# Substitutions in a minibinder against a Stage 0 sporulation protein A homolog

The binder covers a largely helical surface of the target, a Stage 0 sporulation protein A homolog from uncultured Blautia sp. Exposed hydrophobic side chains lie there among acidic ones, with polar loops at the edges. All structures and binding changes described here are computational predictions, and none is measured.

Target sequence: MISEEKRREKYLIDDVPFIREQEVSETTAEIPFFKLRPSRIIKTLLIAEDNDLNYEILEEQLEMYGIHCVRAVNGKECVQLFEGAPSGTYDAILMDMQMPVMNGLDAARAIRALPFPEAKQIPVIALTANAYLEDAQKCKEAGMNDHMSKPVQIEQIIRTVEKWMK

Starting binder, 83 residues: EEEESDDEAEARFLRELREFGEQNEEYFPAAIAAAAGGGDDDHSDHSDDEITLASLVRQLLVFLRVVRRRLRRLRRRRRRRRR

A model of the two together, with the target as the first chain:
């Protein structure tokens, strides 16, 4: 049986030549792509995304880090899933702002208005195609913790979520 | 709970693929610029610099895997209907 270490080494070495130096130091190297190392902090993310292709690409990459994804197809479903879940089910919410029907700002406000302590504390992070300062300020006022511009890299998502989970 | 027809499923997939391309329109030019050596001019030690090319290649590989899977599903649906 090929071990996880052999599978990891094969994908990193054969696919991306720039990663070889990271594998030299096992204790300090972060192997970001084909390594089956679960995140030590992030277990489950709730992701509001109406485009199936966008979601599947994002989900598959996050699962490479052992992160489980739960999808909401719009902001309304996102609020419903969060409200209906036991406390501690989700570590953060990723809110795609390019959903045509539900306003992500309204979804964030609805989440923050829920009468549980977790609703005030859960990280809510906007994914936007537009980096205008006006949009960022509106996200902050709606209770979102941070935002990221597309195209979004998985390592940036992980860093941002971990930043706010404290 | 409405069942989507095979033609509707294909049209939706093509629309989603177009949307993905539009949202990532600058993805390939940025990757080519980084690979062409733009990164070695920068004295930056921030993590963003180290992950640009590798992250882009990984995302492309995942994209291809997802697209192949969706196309395979569409082909299976059509074969069932011809029988």
């Amino acid at each position: 049986m090929i071990s996880e270490e052999k599978r990891r080494e094969k994908y990193l070495i054969d696919d991306v030549p720039f990663i070889r130096e990271q594998e030299v130091s096992e204790t300090t190297a972060e192997i970001p792509f084909f390594k089956l190392r679960p995140s030590r902090i992030i277990k489950t993310l709730l992701i509001a995304e109406d485009n199936d292709l966008n979601y599947e690409i994002l989900e598959e990459q996050l699962e490479m880090y052992g992160i489980h994804c739960v999808r909401a197809v719009n902001g309304k479903e996102c609020v419903q899933l969060f409200e209906g879940a036991p406390s501690g089910t989700y570590d953060a919410i990723l809110m795609d702002m390019q959903m045509p029907v539900m306003n992500g700002l309204d979804a964030a406000r609805a989440i923050r208005a829920l009468p549980f302590p977790e609703a005030k504390q859960i990280p809510v992070i906007a994914l936007t195609a537009n980096a205008y300062l006006e949009d960022a300020q509106k996200c902050k006022e709606a209770g979102m913790n941070d935002h990221m511009s597309k195209p979004v890299q998985i390592e940036q998502i992980i860093r941002t979520v971990e930043k706010w989970m404290k | 709970e409405e069942e989507e027809s095979d033609d509707e499923a294909e049209a939706r997939f093509l629309r989603e693929l177009r949307e993905f391309g539009e949202q990532n329109e600058e993805y390939f030019p940025a990757a080519i610029a980084a690979a062409a050596g733009g990164g070695d001019d920068d004295h930056s030690d921030h993590s963003d610099d180290e992950i640009t090319l590798a992250s882009l290649v990984r995302q492309l590989l995942v994209f291809l895997r997802v697209v192949r899977r969706r196309l395979r599903r569409l082909r299976r649906r059509r074969r069932r209907r011809r029988r």

Two binder helices form most of the starting interface. The first runs past target Asn51, Asp52, Leu53 and Pro151, while the second crosses Ile57 and pairs arginines with Glu56, Glu60 and Glu155. Each variant is compared with its parent, the best design up to that point.

## E16D+F20Y

With E16D+F20Y, affinity will probably increase, and the variant becomes the parent. In the first helix, Asp16 keeps the hydrogen bond to the backbone of target Asp52 and adds a backbone hydrogen bond with Asn51, although its charge remains near that of Asp52. Tyr20 preserves the ring's contacts with target Leu53 and Ile57 and also reaches Asn54. Either substitution could improve the fit at this boundary between polar and hydrophobic surface.

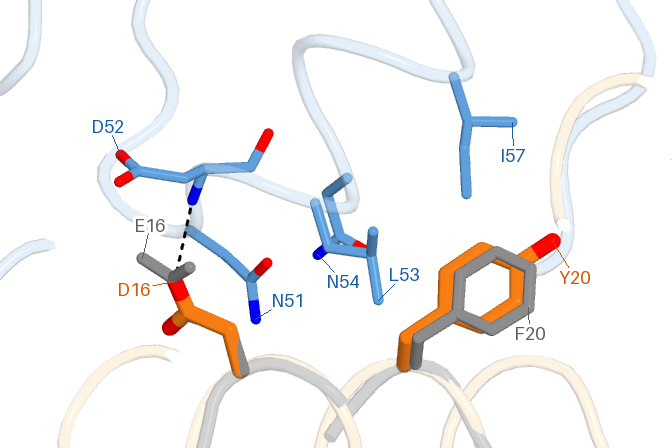
E16D+F20Y near target Asn51, Asp52, Leu53, Asn54 and Ile57, with old side chains gray, new ones orange and target residues blue. In every panel, a dashed line is a polar contact in that particular model; the discussion ignores those that don't recur across predictions.

## E19D+R58A

Predicted binding after E19D+R58A is worse than that of the parent, which is retained. The shorter Asp19 only grazes target Asn51, to which Glu19 hydrogen-bonds. In the second helix, Ala58 gives up the arginine's salt bridge with target Glu155 and its contact with Met64, and the binder shifts. Both positions plausibly need their reach.

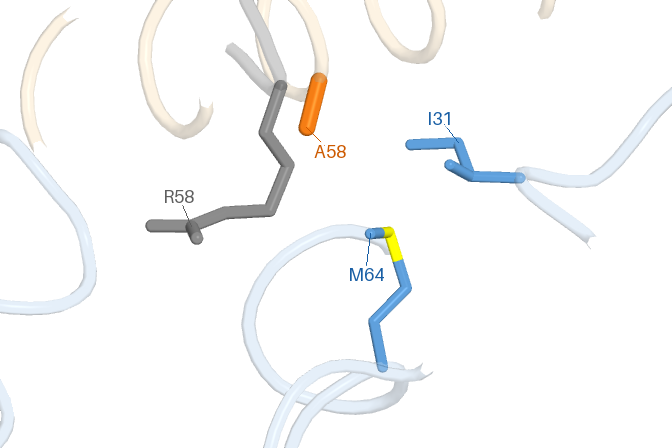
R58A with target Ile31 and Met64.

## D16R+S55K

D16R+S55K appears highly detrimental to predicted binding and is discarded. No reliable complex emerges, so only the parent's contacts offer clues. Binder Ser55 has little contact with target Glu155, whereas Asp16 hydrogen-bonds with Asn51 and Asp52. Arginine might seem a better partner for Asp52, but it may be too long to preserve that arrangement.

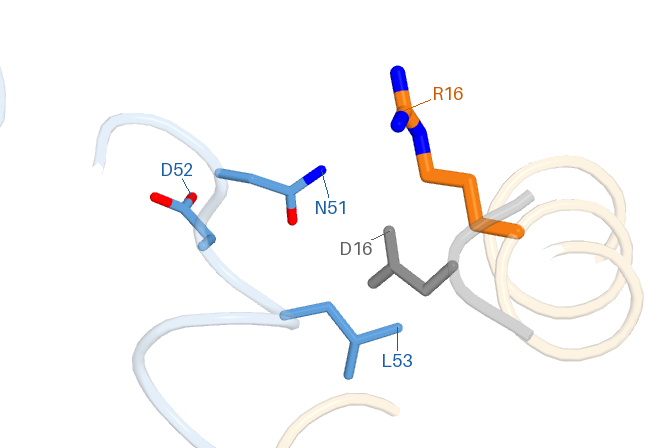
D16R with target Asn51, Asp52 and Leu53.

## D16K+R69Y

For D16K+R69Y, the calculation gives much weaker binding and no dependable placement, so the parent stands. Lysine again puts a long cation in place of the compact binder Asp16. Tyrosine removes the charge with which binder Arg69, in the second helix, bridges target Glu56 and Glu60. Either loss could be responsible.

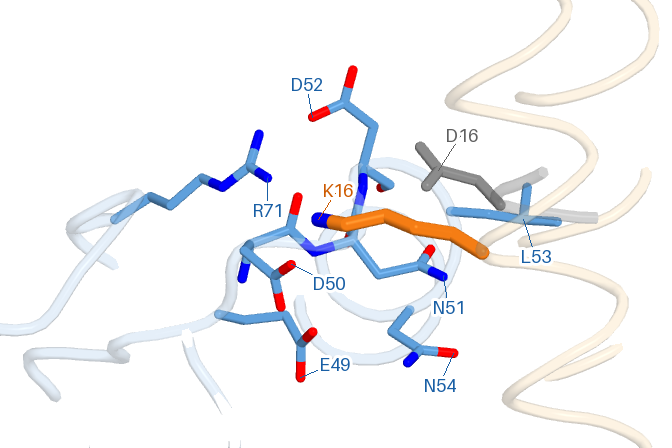
D16K overlaid on the parent's pose, near target Asn51, Asp52 and Leu53.

## Y27D+R58E+L61G

In the Y27D+R58E+L61G variant, modelled recognition of the target is far poorer, with no trustworthy pose, and it is dropped. Binder Tyr27 normally rests against target Pro151 and Gln153 and hydrogen-bonds to the neighbouring backbone, a role aspartate is unlikely to fill. Glu58 would bring like charge toward target Glu155. Binder Leu61 only brushes target Ile31, but glycine may destabilize the second helix.

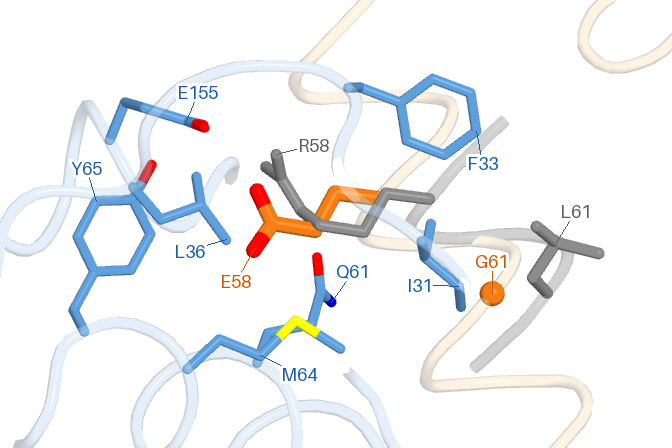
R58E+L61G overlaid on the parent's pose, near target Ile31, Phe33, Met64 and Glu155.

## I51V+R68I+R75V

With I51V+R68I+R75V, affinity will probably stay about the same, and the parent is kept. Valine at binder loop position 51 retains only a slight contact with target Gln153, and binder Tyr27 loses a hydrogen bond to the target backbone. Binder positions 68 and 75 have no persistent target partner before or after, which may explain their tolerance.

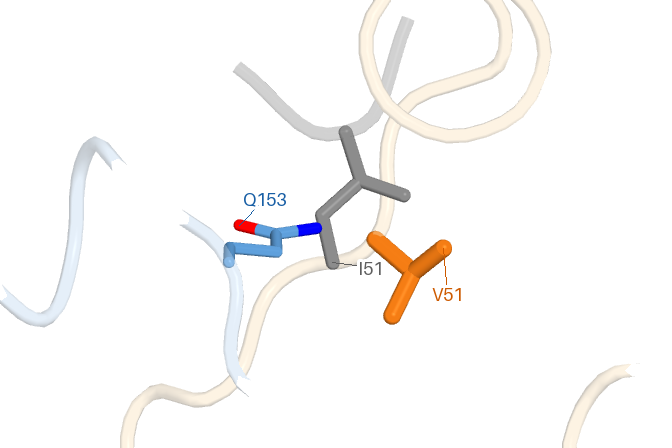
I51V beside target Gln153.

## H43R+R70M

Computed binding after H43R+R70M is better than that of the parent, which this variant replaces. Binder loop position 43 makes no lasting contact in either form. In the second helix, Met70 forfeits salt bridges with target Asp52 and Glu56 but lies against both residues and reaches Leu53. This added hydrophobic contact is the likelier source of the gain, although the substitutions are not tested separately.

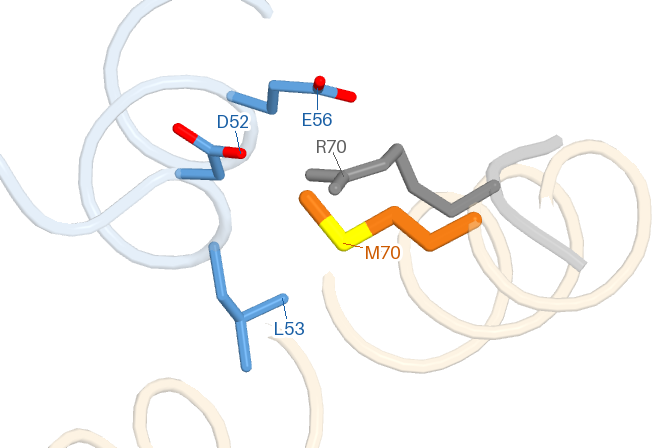
R70M with target Asp52, Leu53 and Glu56.

## V62I+R68I

V62I+R68I appears inconsequential for predicted binding and is not adopted. In the second helix, Ile62 keeps target Ile57 and Glu60 as neighbours and exchanges Gln61 for Met64, while position 68 still has no stable partner. The binder shifts, losing contacts with target Gln153 and Phe33, which may offset any benefit of the larger side chain.

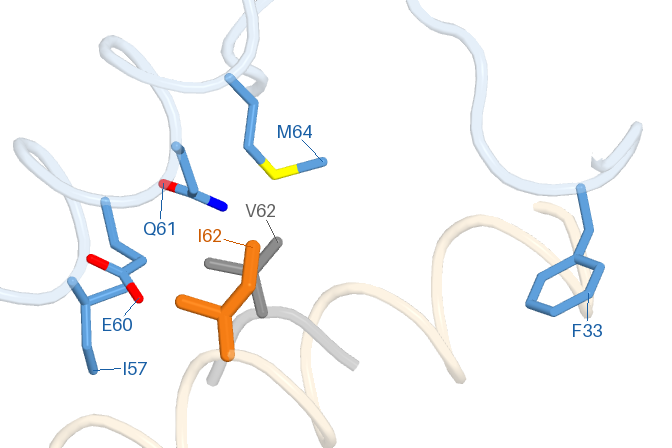
V62I among target Phe33, Ile57, Glu60, Gln61 and Met64.

## R12Q+E50D+R79M

The calculation gives weaker binding for R12Q+E50D+R79M, leaving the parent in place. Neutral Gln12, in the first helix, loses the arginine's salt bridge with target Asp52. Binder loop position 50 merely trades a glancing contact with target Gln153 for one with Arg159, and position 79 remains unengaged. The lost bridge is the most evident cost, even though binder Ser55 gains a hydrogen bond to target Glu155 in the shifted pose.

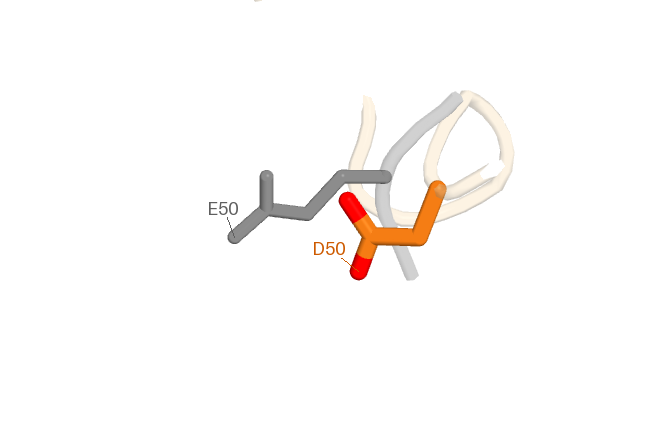
E50D, with no target residue near enough to be drawn.

## A54E+Q59Y+R69L

In the A54E+Q59Y+R69L variant, predicted recognition is much poorer, and these second-helix substitutions are rejected. Glu54 loses alanine's faint contact with target Pro32. Tyr59 lies against target Ile57 and Gln61 but sacrifices the glutamine's hydrogen bond to the Val152 backbone. Leu69 abandons the salt bridges with target Glu56 and Glu60. The new aromatic contact apparently cannot compensate for these losses.

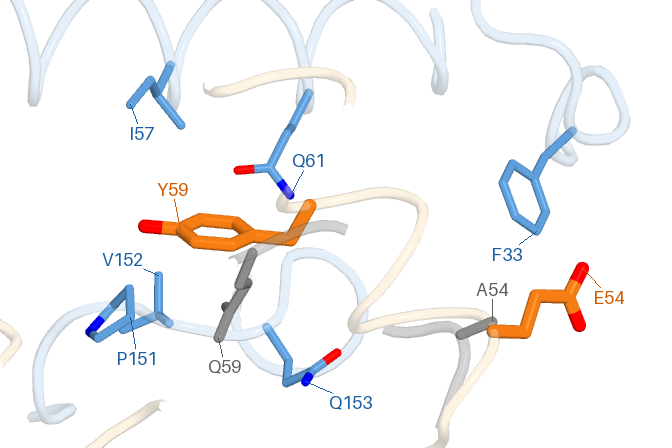
Q59Y+A54E near target Phe33, Ile57, Gln61 and Val152.

## Y20M+R58V

With Y20M+R58V, affinity will probably fall sharply; the binder cannot be placed reliably, and the parent remains. Methionine removes the binder's ring over target Leu53 and Ile57. Valine lacks the length and charge with which binder Arg58 touches target Phe33, Leu36 and Met64 while pairing with Glu155. Both ends of the interface may therefore suffer.

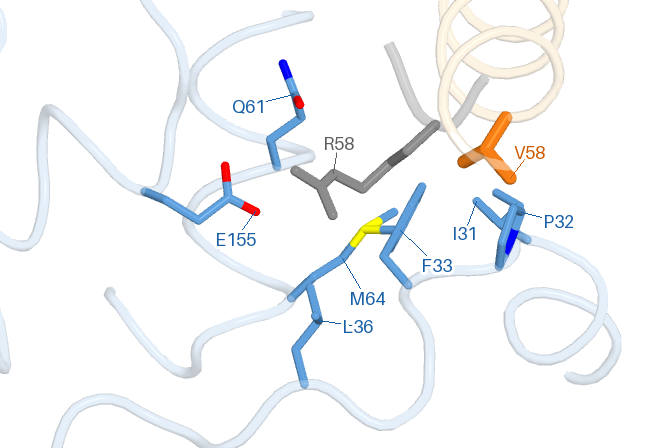
R58V overlaid on the parent's pose, near target Phe33, Leu36, Met64 and Glu155.

## D16Y+L61V+R79V

Modelled binding after D16Y+L61V+R79V is far worse than that of the parent, with no credible arrangement, and the variant is set aside. Binder Arg79 has no regular target partner, and Val61 shortens a side chain that meets target Ile31. Tyr16 may crowd target Asn51 and Asp52. Since arginine and lysine here also accompany large losses, bulk is a plausible common cause.

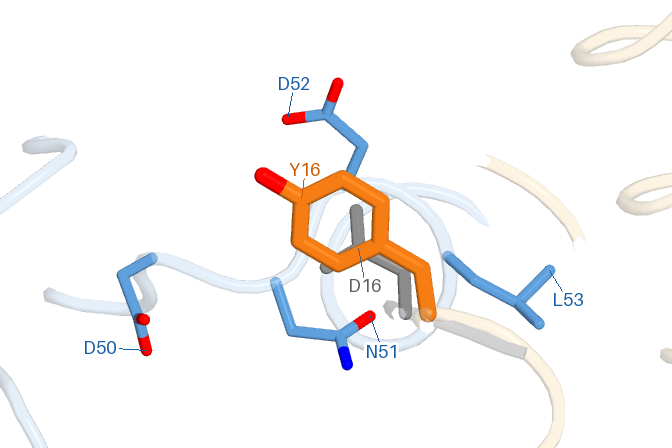
D16Y overlaid on the parent's pose, near target Asp50, Asn51, Asp52 and Leu53.

## L17K+G21E+V62I

L17K+G21E+V62I appears beneficial to predicted binding and supplies the next parent. Lys17 still touches target Leu53, presumably through its aliphatic stem, and Ile62 keeps valine's contacts with target Ile57, Glu60 and Gln61. Glu21 has no settled target partner but may stabilize the first helix relative to glycine. As the binder shifts, its Phe63 gains contact with target Leu53, while contacts with Lys150 and Leu36 lapse. No single substitution can be credited.

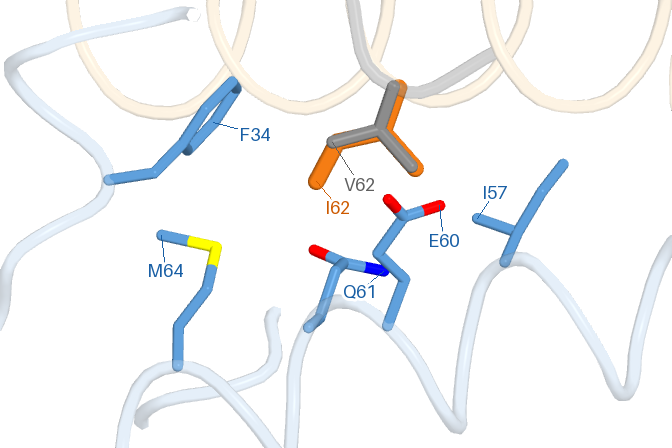
V62I with target Phe34, Ile57, Glu60, Gln61 and Met64.

## L14N+E21R+V67L

Weaker binding is computed for L14N+E21R+V67L, so it is not carried forward, although Arg21 gains a salt bridge with target Asp15. In the second helix, Leu67 only skims target Leu53, against which valine sits closely. Binder position 14 forms no consistent target contact, but asparagine may weaken the first helix. These costs could outweigh the new bridge.

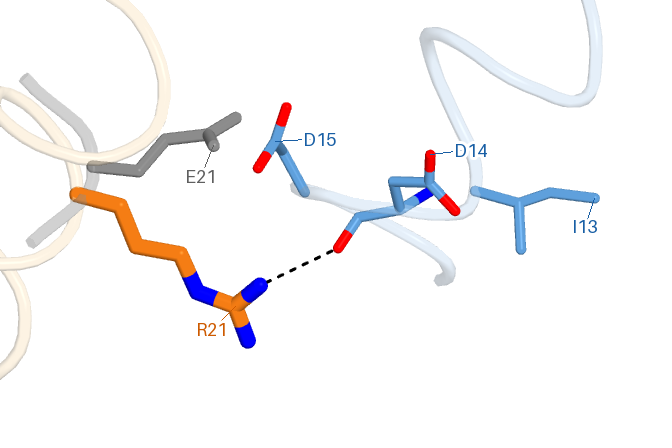
E21R near target Ile13, Asp14 and Asp15.

## G39P+V66T

In the G39P+V66T variant, predicted recognition is essentially intact, and the parent is unchanged. Binder loop position 39 stays clear of lasting contact. Thr66, similar in shape to valine, preserves the second helix's contacts with target Leu53, Glu56 and Ile57, suggesting that this site tolerates a hydroxyl. The pose shifts, and binder Ser55 switches its hydrogen bond from target Gln153 to Glu155.

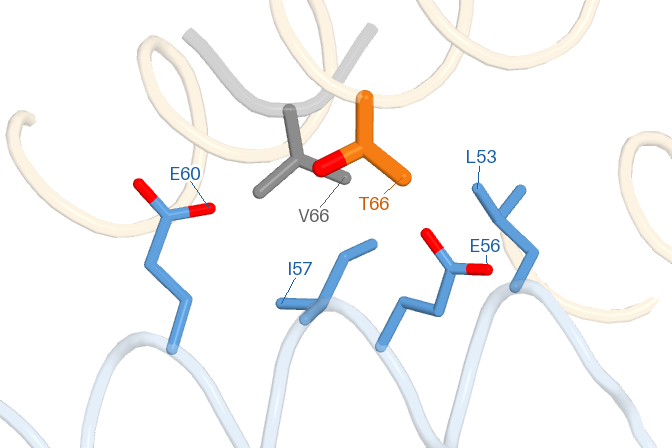
V66T with target Leu53, Glu56, Ile57 and Glu60.

## Y20L+M70L

With Y20L+M70L, affinity will probably decrease greatly, and the variant, which yields no convincing pose, is discarded. Both replaced binder residues touch target Leu53 in the parent. Leucine lacks both the broad ring of Tyr20 and the flexible reach of Met70, so hydrophobicity alone seems insufficient at one or both positions.

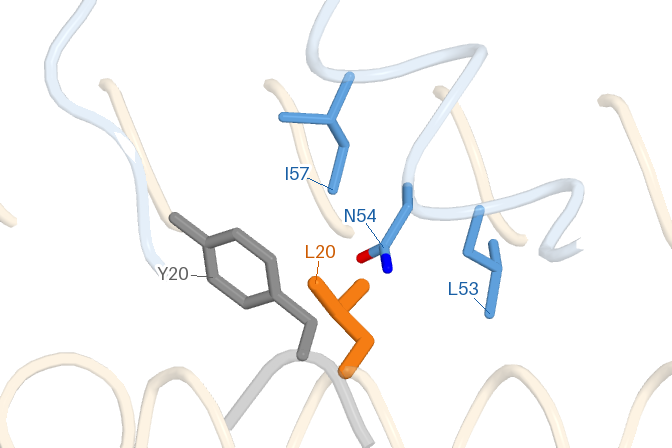
Y20L with target Leu53, Asn54 and Ile57.

## The resulting design

The best design combines E16D+F20Y, H43R+R70M and L17K+G21E+V62I. It is predicted to bind far better than the starting binder, and its interface is modelled with confidence.

Final sequence: EEEESDDEAEARFLRDKREYEEQNEEYFPAAIAAAAGGGDDDRSDHSDDEITLASLVRQLLIFLRVVRRMLRRLRRRRRRRRR

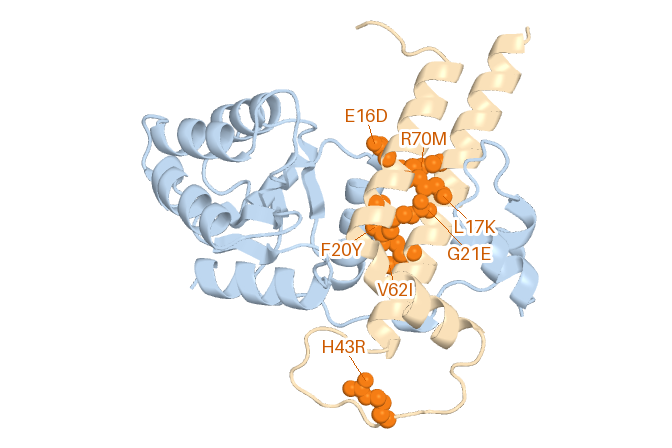
The final complex, with the target pale blue, the binder pale orange and side chains that differ from the start as orange spheres.

## What the target wants from a binder

Because substitutions always come in groups, these preferences are inferences. The predictions favor close coverage of target Leu53 and Ile57, using an aromatic residue at binder position 20, Phe63, compact branched residues at 62, 66 and 67, and methionine at 70.

Around this core, they favor binder Arg12 opposite target Asp52, Arg69 opposite Glu56 and Glu60, and Arg58 reaching Glu155 across hydrophobic surface. Binder Arg65 and Arg73 add further salt bridges in the final model. Binder Asp16 and Glu19 supply hydrogen bonds around target Asn51, while Tyr27 covers Pro151.

The predictions argue against large residues at binder position 16, even positive ones, against losing the ring at 20, and against removing the charge at 12, 58 or 69. Salt bridges alone are a poor guide, however: modelled binding improves in a variant that loses them at position 70 and declines in one that gains a bridge at 21.